# Side-chain swaps in a minibinder against a putative pre-16S rRNA nuclease

The starting design was an 88-residue minibinder that laid two helices against a bacterial putative pre-16S rRNA nuclease. All structures and changes in binding described here were computed predictions, not laboratory measurements.

Target sequence: MLKILAVDWGRATLGLAVSDDLGLTAQGLTSLPRISETKDVEAIGAFVRELGIEAIVVGLPKNMDGSLGPSAEAAQTFARALHDRLDIPIHLWDERLTTLAAERTLVSAGVRRRARRAVVDQVAATMILQGFLDRQRAVAERGDS

Starting binder sequence: SKLLEEYVEKRIKQFELFRDLVETRLNRIIELLEKAKNTSNPEKAFRKIKEAIGYVKYIAQVSPAFKIVLIDQYENFEEEMEKEEEEQ

The predicted pose of the binder on its target:
Amino acid sequence: MLKILAVDWGRATLGLAVSDDLGLTAQGLTSLPRISETKDVEAIGAFVRELGIEAIVVGLPKNMDGSLGPSAEAAQTFARALHDRLDIPIHLWDERLTTLAAERTLVSAGVRRRARRAVVDQVAATMILQGFLDRQRAVAERGDS
Amino acid sequence: SKLLEEYVEKRIKQFELFRDLVETRLNRIIELLEKAKNTSNPEKAFRKIKEAIGYVKYIAQVSPAFKIVLIDQYENFEEEMEKEEEEQ
């Protein structure tokens, strides 16, 4: 099964999640502090090698009207940096495409207190990946019918 | 007060979403276990059980993150109420 790493790009941290051995459910991995684009890509590359990751999903938080805000533009820039440095597929995932979008709001409001952000960002990455996996399963089921 | 009413309404909606999140996964878990019970191939049955456990882990990860958000929002609300009382 395809092993997928999800990345939730944040101003201070990167939230990470991985798919299970069957590619069906998302599991939280960790949160990384952001240092620089180069070092952040290197850190993700280390996880890619260590865990045998075969694709990366980067969350793309578009505005409700489909336009890109600053966070979405930063996520795109980071996805391009991953693509330039790693020899695996990088997917941008529009978070509005899943029925789990409402659930994401339970953690997407952010927190004012920095000490709490790492846990929230890791879980946000888990939700992004679960939405991606659920969508892929739904598409495969329609294609089989 | 308007501030209090807005805080309570937002919390009610958040707990409704969390309830729905949990119920959806519990229903999926039960469905998978029923399918595993009716599957004669042990390998296929085991895969359904592993998927069900994955949803248990998903709920277990979301719950503490939601708790953190709720506490942060309450503390912010306390600060806003204190400021509003001083202005009145």

On binder helix 1, Leu17 and Phe18 rested against target Leu106, while Leu21 and Arg25 met target Glu103. Helix 2 ran from the target loop around Leu24 across a largely nonpolar surface, where binder Tyr58, Val62 and Ala65 covered target Thr126, Met127 and Val123. Farther along, binder Asp72, Glu75 and Glu79 faced target Arg112, Arg113 and Arg116. Each round applied one or two swaps to the best binder so far, termed the incumbent.

## Helix 1 and neighbouring positions on helix 2

In round 1, with Leu21Phe in place, the target was predicted to be engaged better than by the starting design. Leucine had touched only target Glu103, whereas phenylalanine also reached Leu106, probably covering that nonpolar side chain more fully. Elsewhere, binder Arg28 gained a salt bridge to target Glu141. This variant became the incumbent.

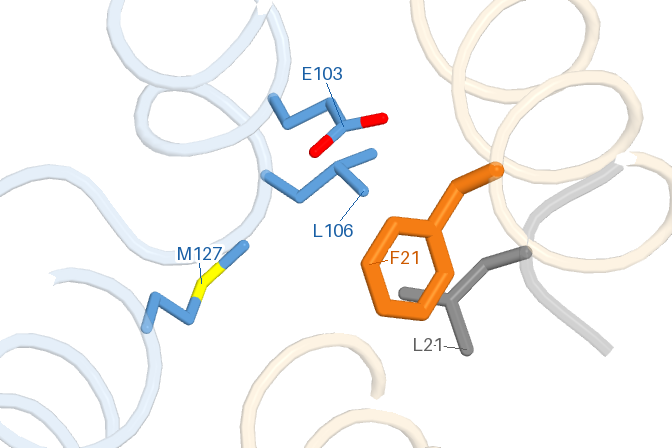
Leu21Phe is shown with the old side chain in gray, the new one in orange, and target Glu103, Leu106 and Met127 in blue. Only one of the repeated predictions is pictured each time, with dashes for its possible hydrogen bonds; the text goes by what most predictions agree on, which may be fewer bonds.

Round 2 introduced Arg28Glu/Gln61His, and predicted binding deteriorated versus the incumbent. Glu28 lost the salt bridge to target Glu141 and found no lasting partner. His61 exchanged hydrogen bonds to the backbone of target Ala26 and Gly28 for one to Thr126. Binder residues 17, 18 and 21 also left target Leu106, which may have contributed, although neither swap could be singled out. Both were discarded.

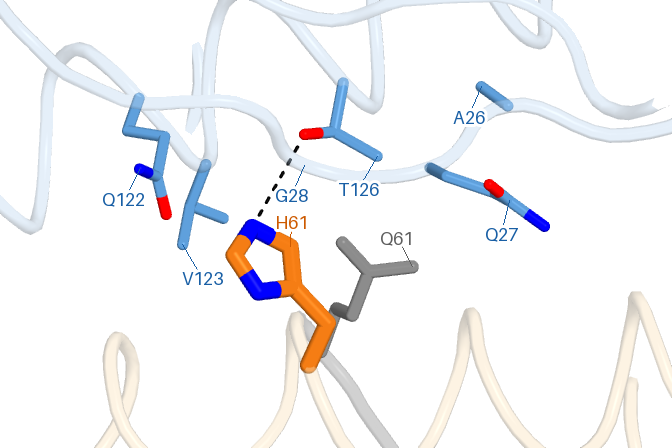
Gln61His is shown near target Ala26, Gly28, Val123 and Thr126.

In round 3, the Leu17Glu/Tyr55Gln variant's predicted affinity for the target increased. Leu17 had lain against target Ala102, Glu103 and Leu106, while Glu17 hydrogen-bonded to Thr105, whose hydroxyl is a natural partner for a carboxylate. Gln55 gave up the tyrosine's hydrogen bond to target Asp134 and settled against Thr25, and binder Arg25 now paired with Asp134. The gain could not be divided between the swaps, and both were carried forward.

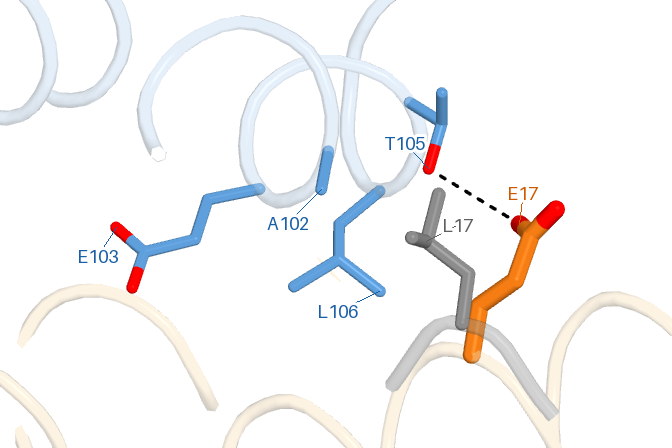
Leu17Glu is shown beside target Ala102, Glu103, Thr105 and Leu106.

With Arg28Trp in place in round 4, modelled engagement was worse than for the incumbent. Tryptophan lay against target Asp134 and Arg137, removing a close approach of positive charges but also the salt bridge to Glu141. Binder Phe18 and Phe21 lost target Leu106, suggesting that the bulky ring disturbed the seating of helix 1. Arg28 was retained.

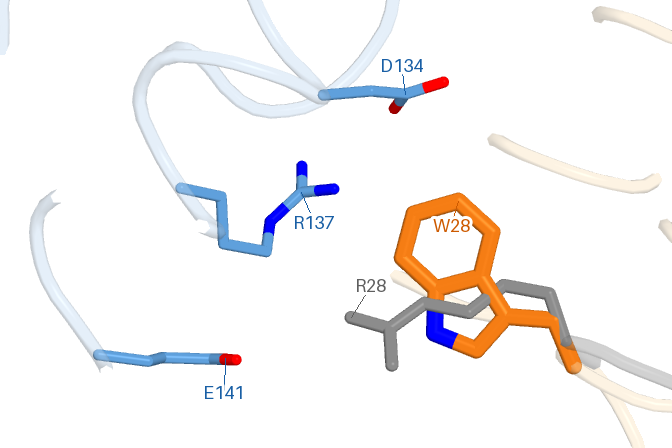
Arg28Trp is shown with target Asp134, Arg137 and Glu141.

## The length of helix 2 and the adjoining face of helix 1

Round 5 tested Val62Ser/Asp72Gly: predicted binding deteriorated sharply. Val62 had covered target Met127, and Asp72 had formed salt bridges to target Arg113 and Arg116 as well as hydrogen bonds to the loop backbone. The variant could not be placed reliably on the target, so its contacts were unknown. Lost nonpolar contact, lost charge pairing or a helix loosened by glycine could each have been responsible. The incumbent stood.

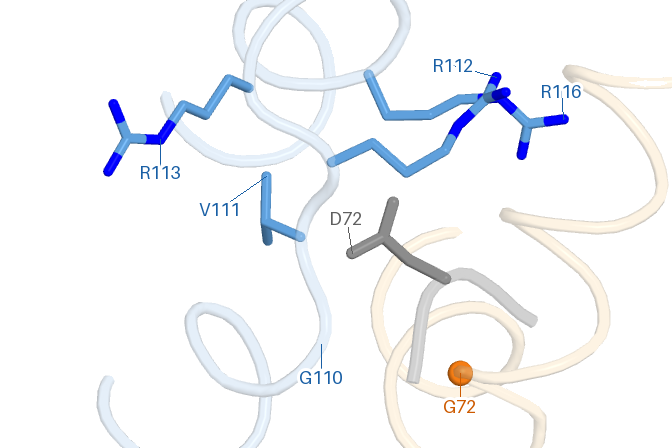
Asp72Gly is shown with target Val111, Arg112, Arg113 and Arg116.

In round 6, the Lys50Ile/Tyr58Ile variant's computed affinity was roughly maintained. Residue 50 moved from target Leu22 to Leu24. Ile58 stayed against target Thr126 and Gln130 but lost Met127 and the tyrosine's hydrogen bond to Glu103. New contacts, including a salt bridge from binder Lys48 to target Glu141, may have offset these losses. The pair was not adopted.

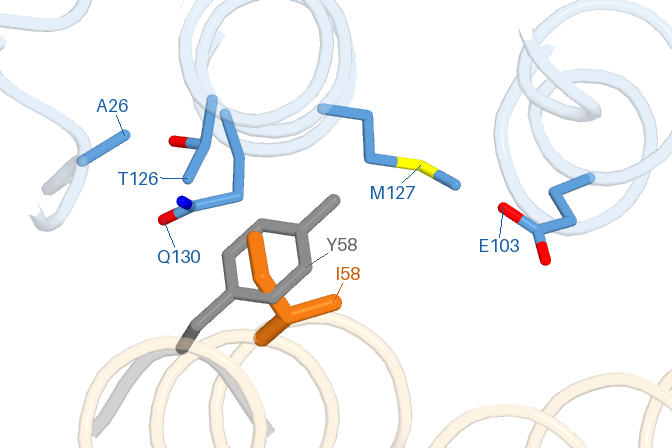
Tyr58Ile is shown among target Glu103, Thr126, Met127 and Gln130.

With Gln55Phe in round 7, the target was predicted to be engaged about as well as by the incumbent. Phenylalanine preserved the contact with target Thr25 and extended to Gln130. The site thus appeared to accept either an amide or an aromatic ring, with no evident reward for the added surface. Gln55 remained.

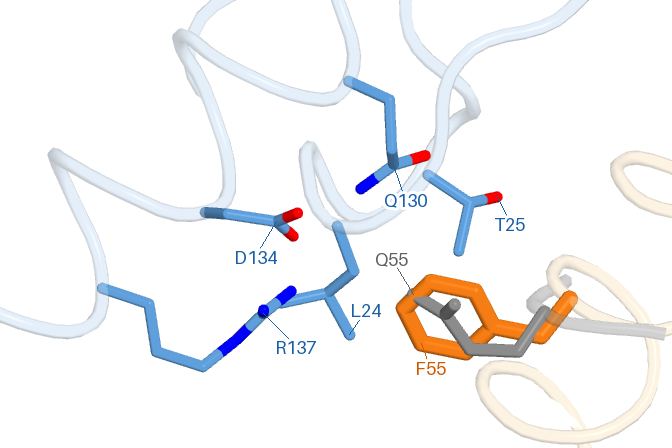
Gln55Phe is shown near target Thr25, Gln130 and Asp134.

Round 8 brought Arg25Tyr/Gly54Thr, and modelled binding fell far below that of the incumbent. Tyr25 touched target Leu100 and hydrogen-bonded to Glu103, but could not replace the arginine's salt bridges to Glu103 and Asp134. Thr54 set a side chain against target Leu24 and Thr25, where glycine had only grazed Thr25. Either the missing charge or crowding at the loop could explain the result, and neither swap was kept.

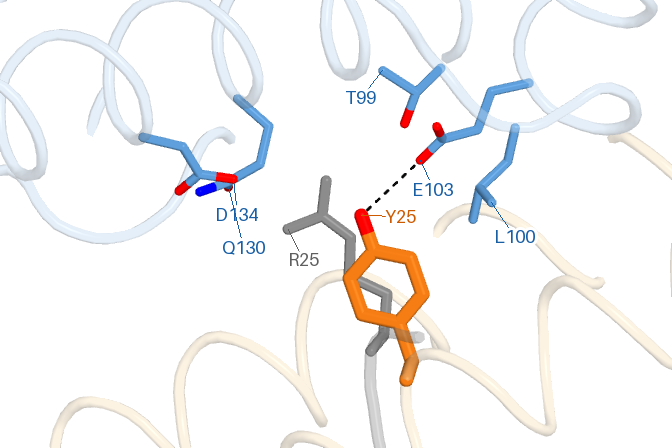
Arg25Tyr is shown with target Leu100, Glu103 and Asp134.

In round 9, the Gln61Glu/Pro64Thr variant's expected affinity increased. Glu61 retained the hydrogen bond to the backbone of target Gly28, lost that to Ala26, and gained one to Thr126 along with contact to Gln27. Pro64 had made no stable contact and Thr64 merely brushed target Val119, so any benefit there may have come from removing a proline from within a helix. The two swaps entered the incumbent together, their separate effects unresolved.

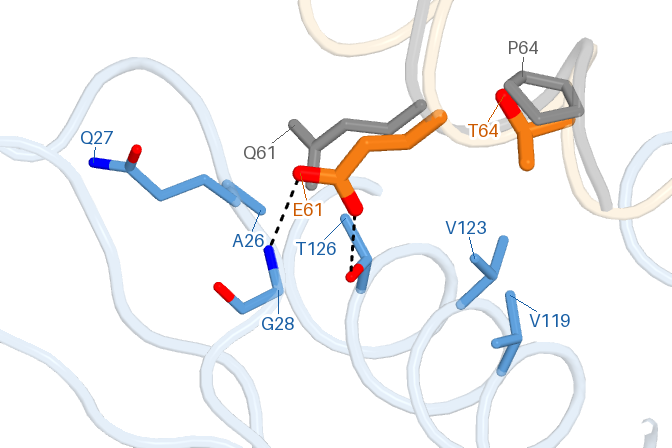
Gln61Glu/Pro64Thr is shown with target Gln27, Gly28, Val119 and Thr126.

With Phe21Lys/Gln55Ile in place in round 10, predicted engagement was far worse. Lys21 still reached target Glu103 and Leu106 and added a hydrogen bond to the Ala102 backbone, while Ile55 nearly lost touch with target Thr25. The contacts alone did not explain so large a drop. Partly burying a charge in place of an aromatic ring was one plausible cost, but it was not isolated. The variant was set aside.

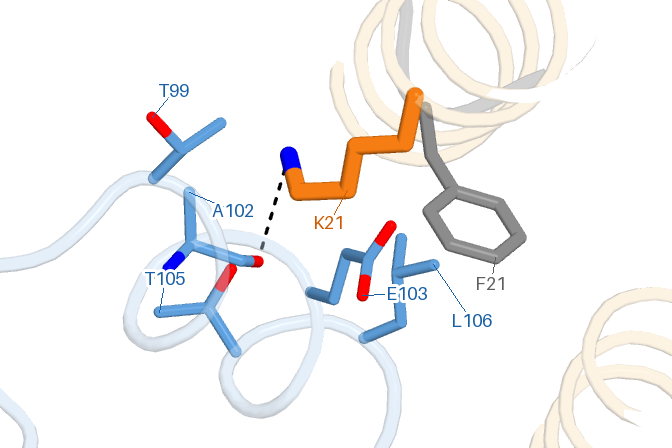
Phe21Lys is shown beside target Ala102, Glu103 and Leu106.

Round 11 examined Phe66Val/Glu75Asp: computed binding held about steady versus the incumbent. The smaller Val66 still met target Leu106. The shorter Asp75 kept its salt bridge to target Arg116 and stayed against Arg113, though no longer paired with its charge. Preserving the character of each side chain apparently sufficed, but the incumbent was unchanged.

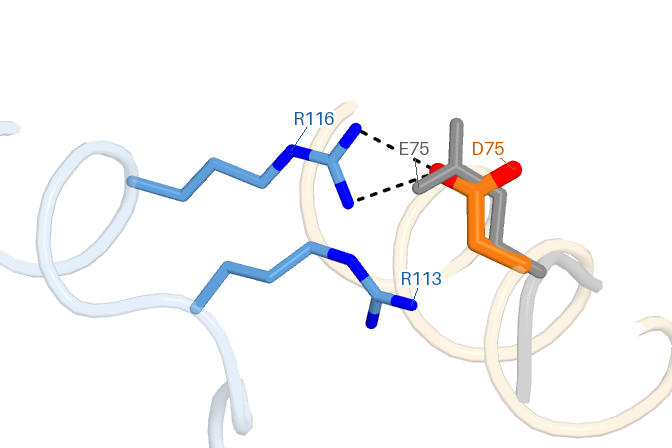
Glu75Asp is shown with target Arg113 and Arg116.

In round 12, the Val62Lys/Ile71Thr variant's predicted affinity decreased greatly, and no trustworthy arrangement of the complex emerged. Val62 had rested on target Met127, whereas Ile71 had scarcely reached target Arg116. A long, charged residue at the nonpolar site was the likelier cause, consistent with the serine variant of round 5, although position 62 was never changed alone. Both swaps were dropped.

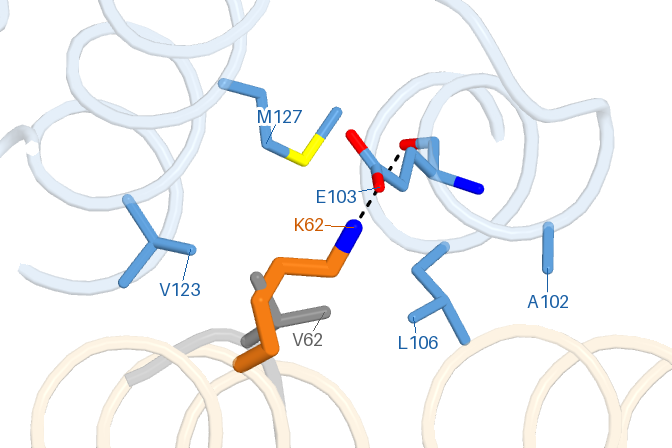
Val62Lys is shown among target Leu106, Val123 and Met127.

With Glu17Leu/Tyr58Leu in round 13, the target was engaged less well in the prediction than by the incumbent. Leu17 traded the hydrogen bond to target Thr105 for contact with Ala102 and Leu106. Leu58 kept only target Gln130, losing Glu103, Thr126 and Met127, and binder Arg25 lost its salt bridge to Glu103. Because isoleucine had been tolerated at position 58 in round 6, loss of the ring was not a sufficient explanation. Glu17 and Tyr58 stayed.

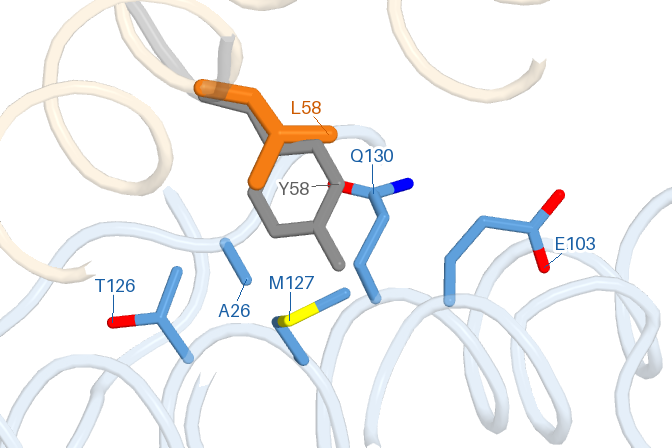
Tyr58Leu is shown with target Glu103, Thr126, Met127 and Gln130.

## Around target Arg137 and the Leu24 to Gly28 segment

Round 14 combined Glu51Phe/Ile68Gln, and predicted binding deteriorated. Phe51 lay against target Leu24 and Arg137 but lacked the glutamate's salt bridge to that arginine. Gln68 remained beside target Arg116 and Val119 and hydrogen-bonded to the former, yet lost the isoleucine's contact with Val120. Either exchange might have been unfavorable, and neither was carried forward.

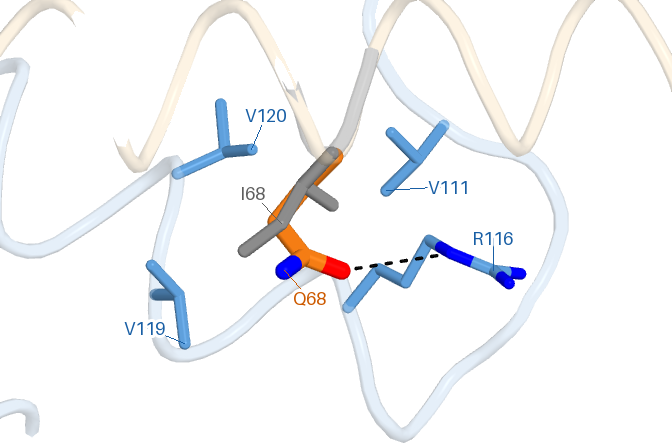
Ile68Gln is shown near target Val111, Arg116, Val119 and Val120.

In round 15, the Glu51Leu variant's modelled affinity decreased steeply. Like phenylalanine, leucine touched target Leu24 and Arg137 without offering a negative charge. This single swap suggested that the salt bridge from Glu51 mattered more than nonpolar contact there, although the contacts did not show why the preceding double swap had cost less. Glu51 was retained.

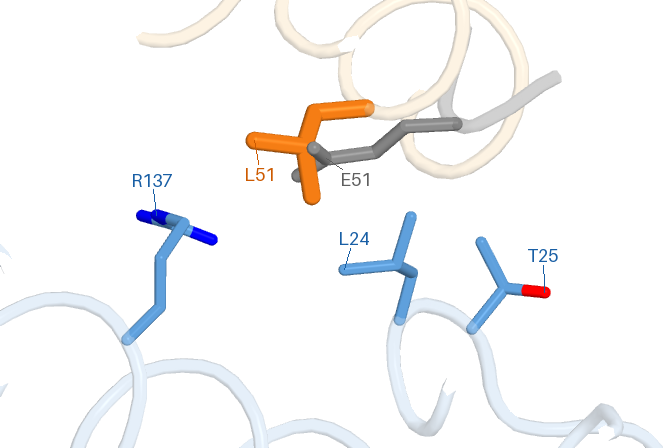
Glu51Leu is shown with target Leu24, Thr25 and Arg137.

With Arg28Gln in place in round 16, computed engagement was about equal to the incumbent's. Arginine had leaned against the similarly charged target Arg137, whereas glutamine made no persistent contact. Lost contact and relieved repulsion may have cancelled, or both may have been minor. The swap was not adopted.

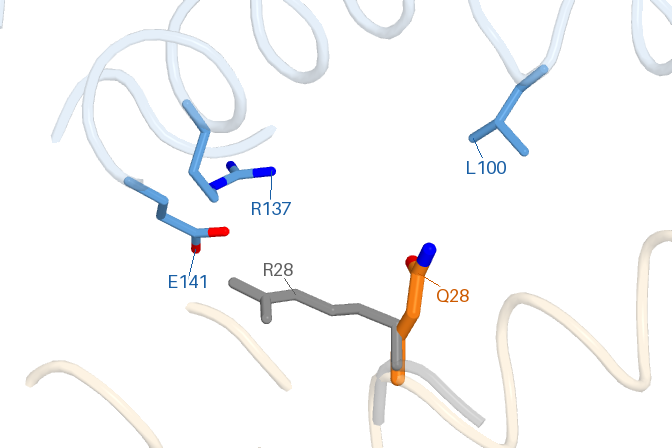
Arg28Gln is shown with target Leu100, Arg137 and Glu141.

Round 17 tested Gly54His: predicted binding weakened versus the incumbent. Where glycine had hardly touched target Thr25, histidine contacted Asp20 and Thr25 and hydrogen-bonded to Gln27. However, binder Arg47 lost target Leu22, and binder Glu61 lost target Gln27. Taken with the threonine variant of round 8, this suggested that a side chain here interfered with the fit of its neighbours. Glycine remained.

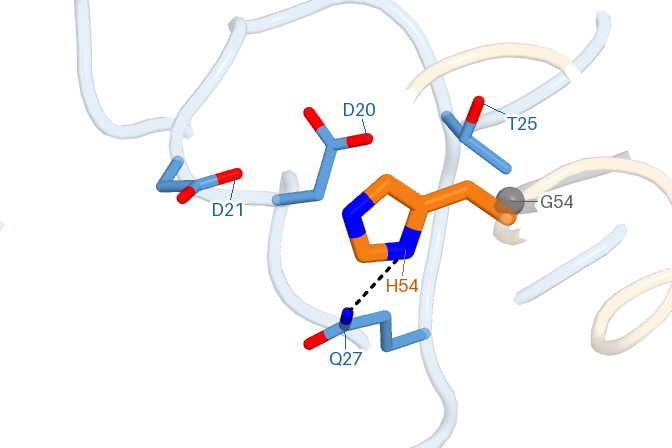
Gly54His is shown beside target Asp20, Asp21, Thr25 and Gln27.

In round 18, the Glu17Met/Glu61Tyr variant's expected affinity decreased. Met17 touched target Ala102 and Thr105 without the former hydrogen bond. Tyr61 spread across target Gly28, Gln122, Val123 and Thr126 and hydrogen-bonded to Gln122, but gave up the bonds to Gly28 and Thr126. Broader contact apparently did not compensate for the lost polar interactions, and the incumbent stood.

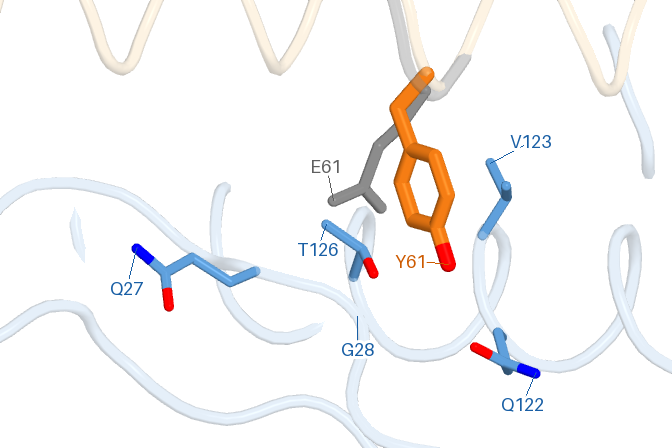
Glu61Tyr is shown with target Gly28, Gln122, Val123 and Thr126.

## The interface as a whole

The highest-ranked design was that of round 9, carrying Leu17Glu/Leu21Phe/Tyr55Gln/Gln61Glu/Pro64Thr. Its predicted binding was far better than that of the starting design, and its interface was modelled with confidence.

Final binder sequence: SKLLEEYVEKRIKQFEEFRDFVETRLNRIIELLEKAKNTSNPEKAFRKIKEAIGQVKYIAEVSTAFKIVLIDQYENFEEEMEKEEEEQ

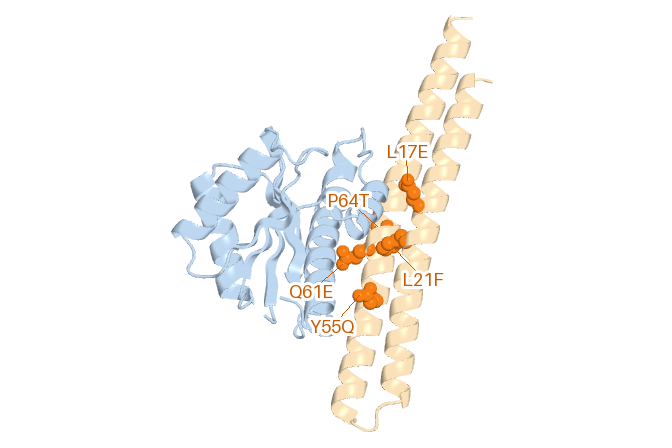
The final complex is shown with the target in pale blue, the binder in pale orange, and side chains that differ from the start as orange spheres.

The predictions favored a nonpolar centre, with binder Phe18 and Phe21 on target Leu106, Val62 on target Met127, and Ile68 on target Val119 and Val120. Around it they favored matched polar partners: an acid at binder position 51 for target Arg137, arginine at 25 for target Glu103 and Asp134, glutamate at 17 for target Thr105, and glutamate at 61 for target Gly28 and Thr126. Acids at 72, 75 and 79 complemented the target's arginine cluster. Single swaps supported Phe21, Glu51 and glycine at 54, while the other preferences rested on paired swaps or modelled contacts alone.

Some latitude remained, since glutamine at binder position 28, phenylalanine at 55, and the pairs Ile50 with Ile58 and Val66 with Asp75 changed predicted binding little. The predictions disfavored nonpolar replacements at 51, added bulk at 54, tryptophan at 28, and variants carrying lysine at 21 or a polar residue at 62. They also consistently disfavored variants in which binder Phe21 slid from target Leu106 toward Leu100, whatever new contacts came with the shift.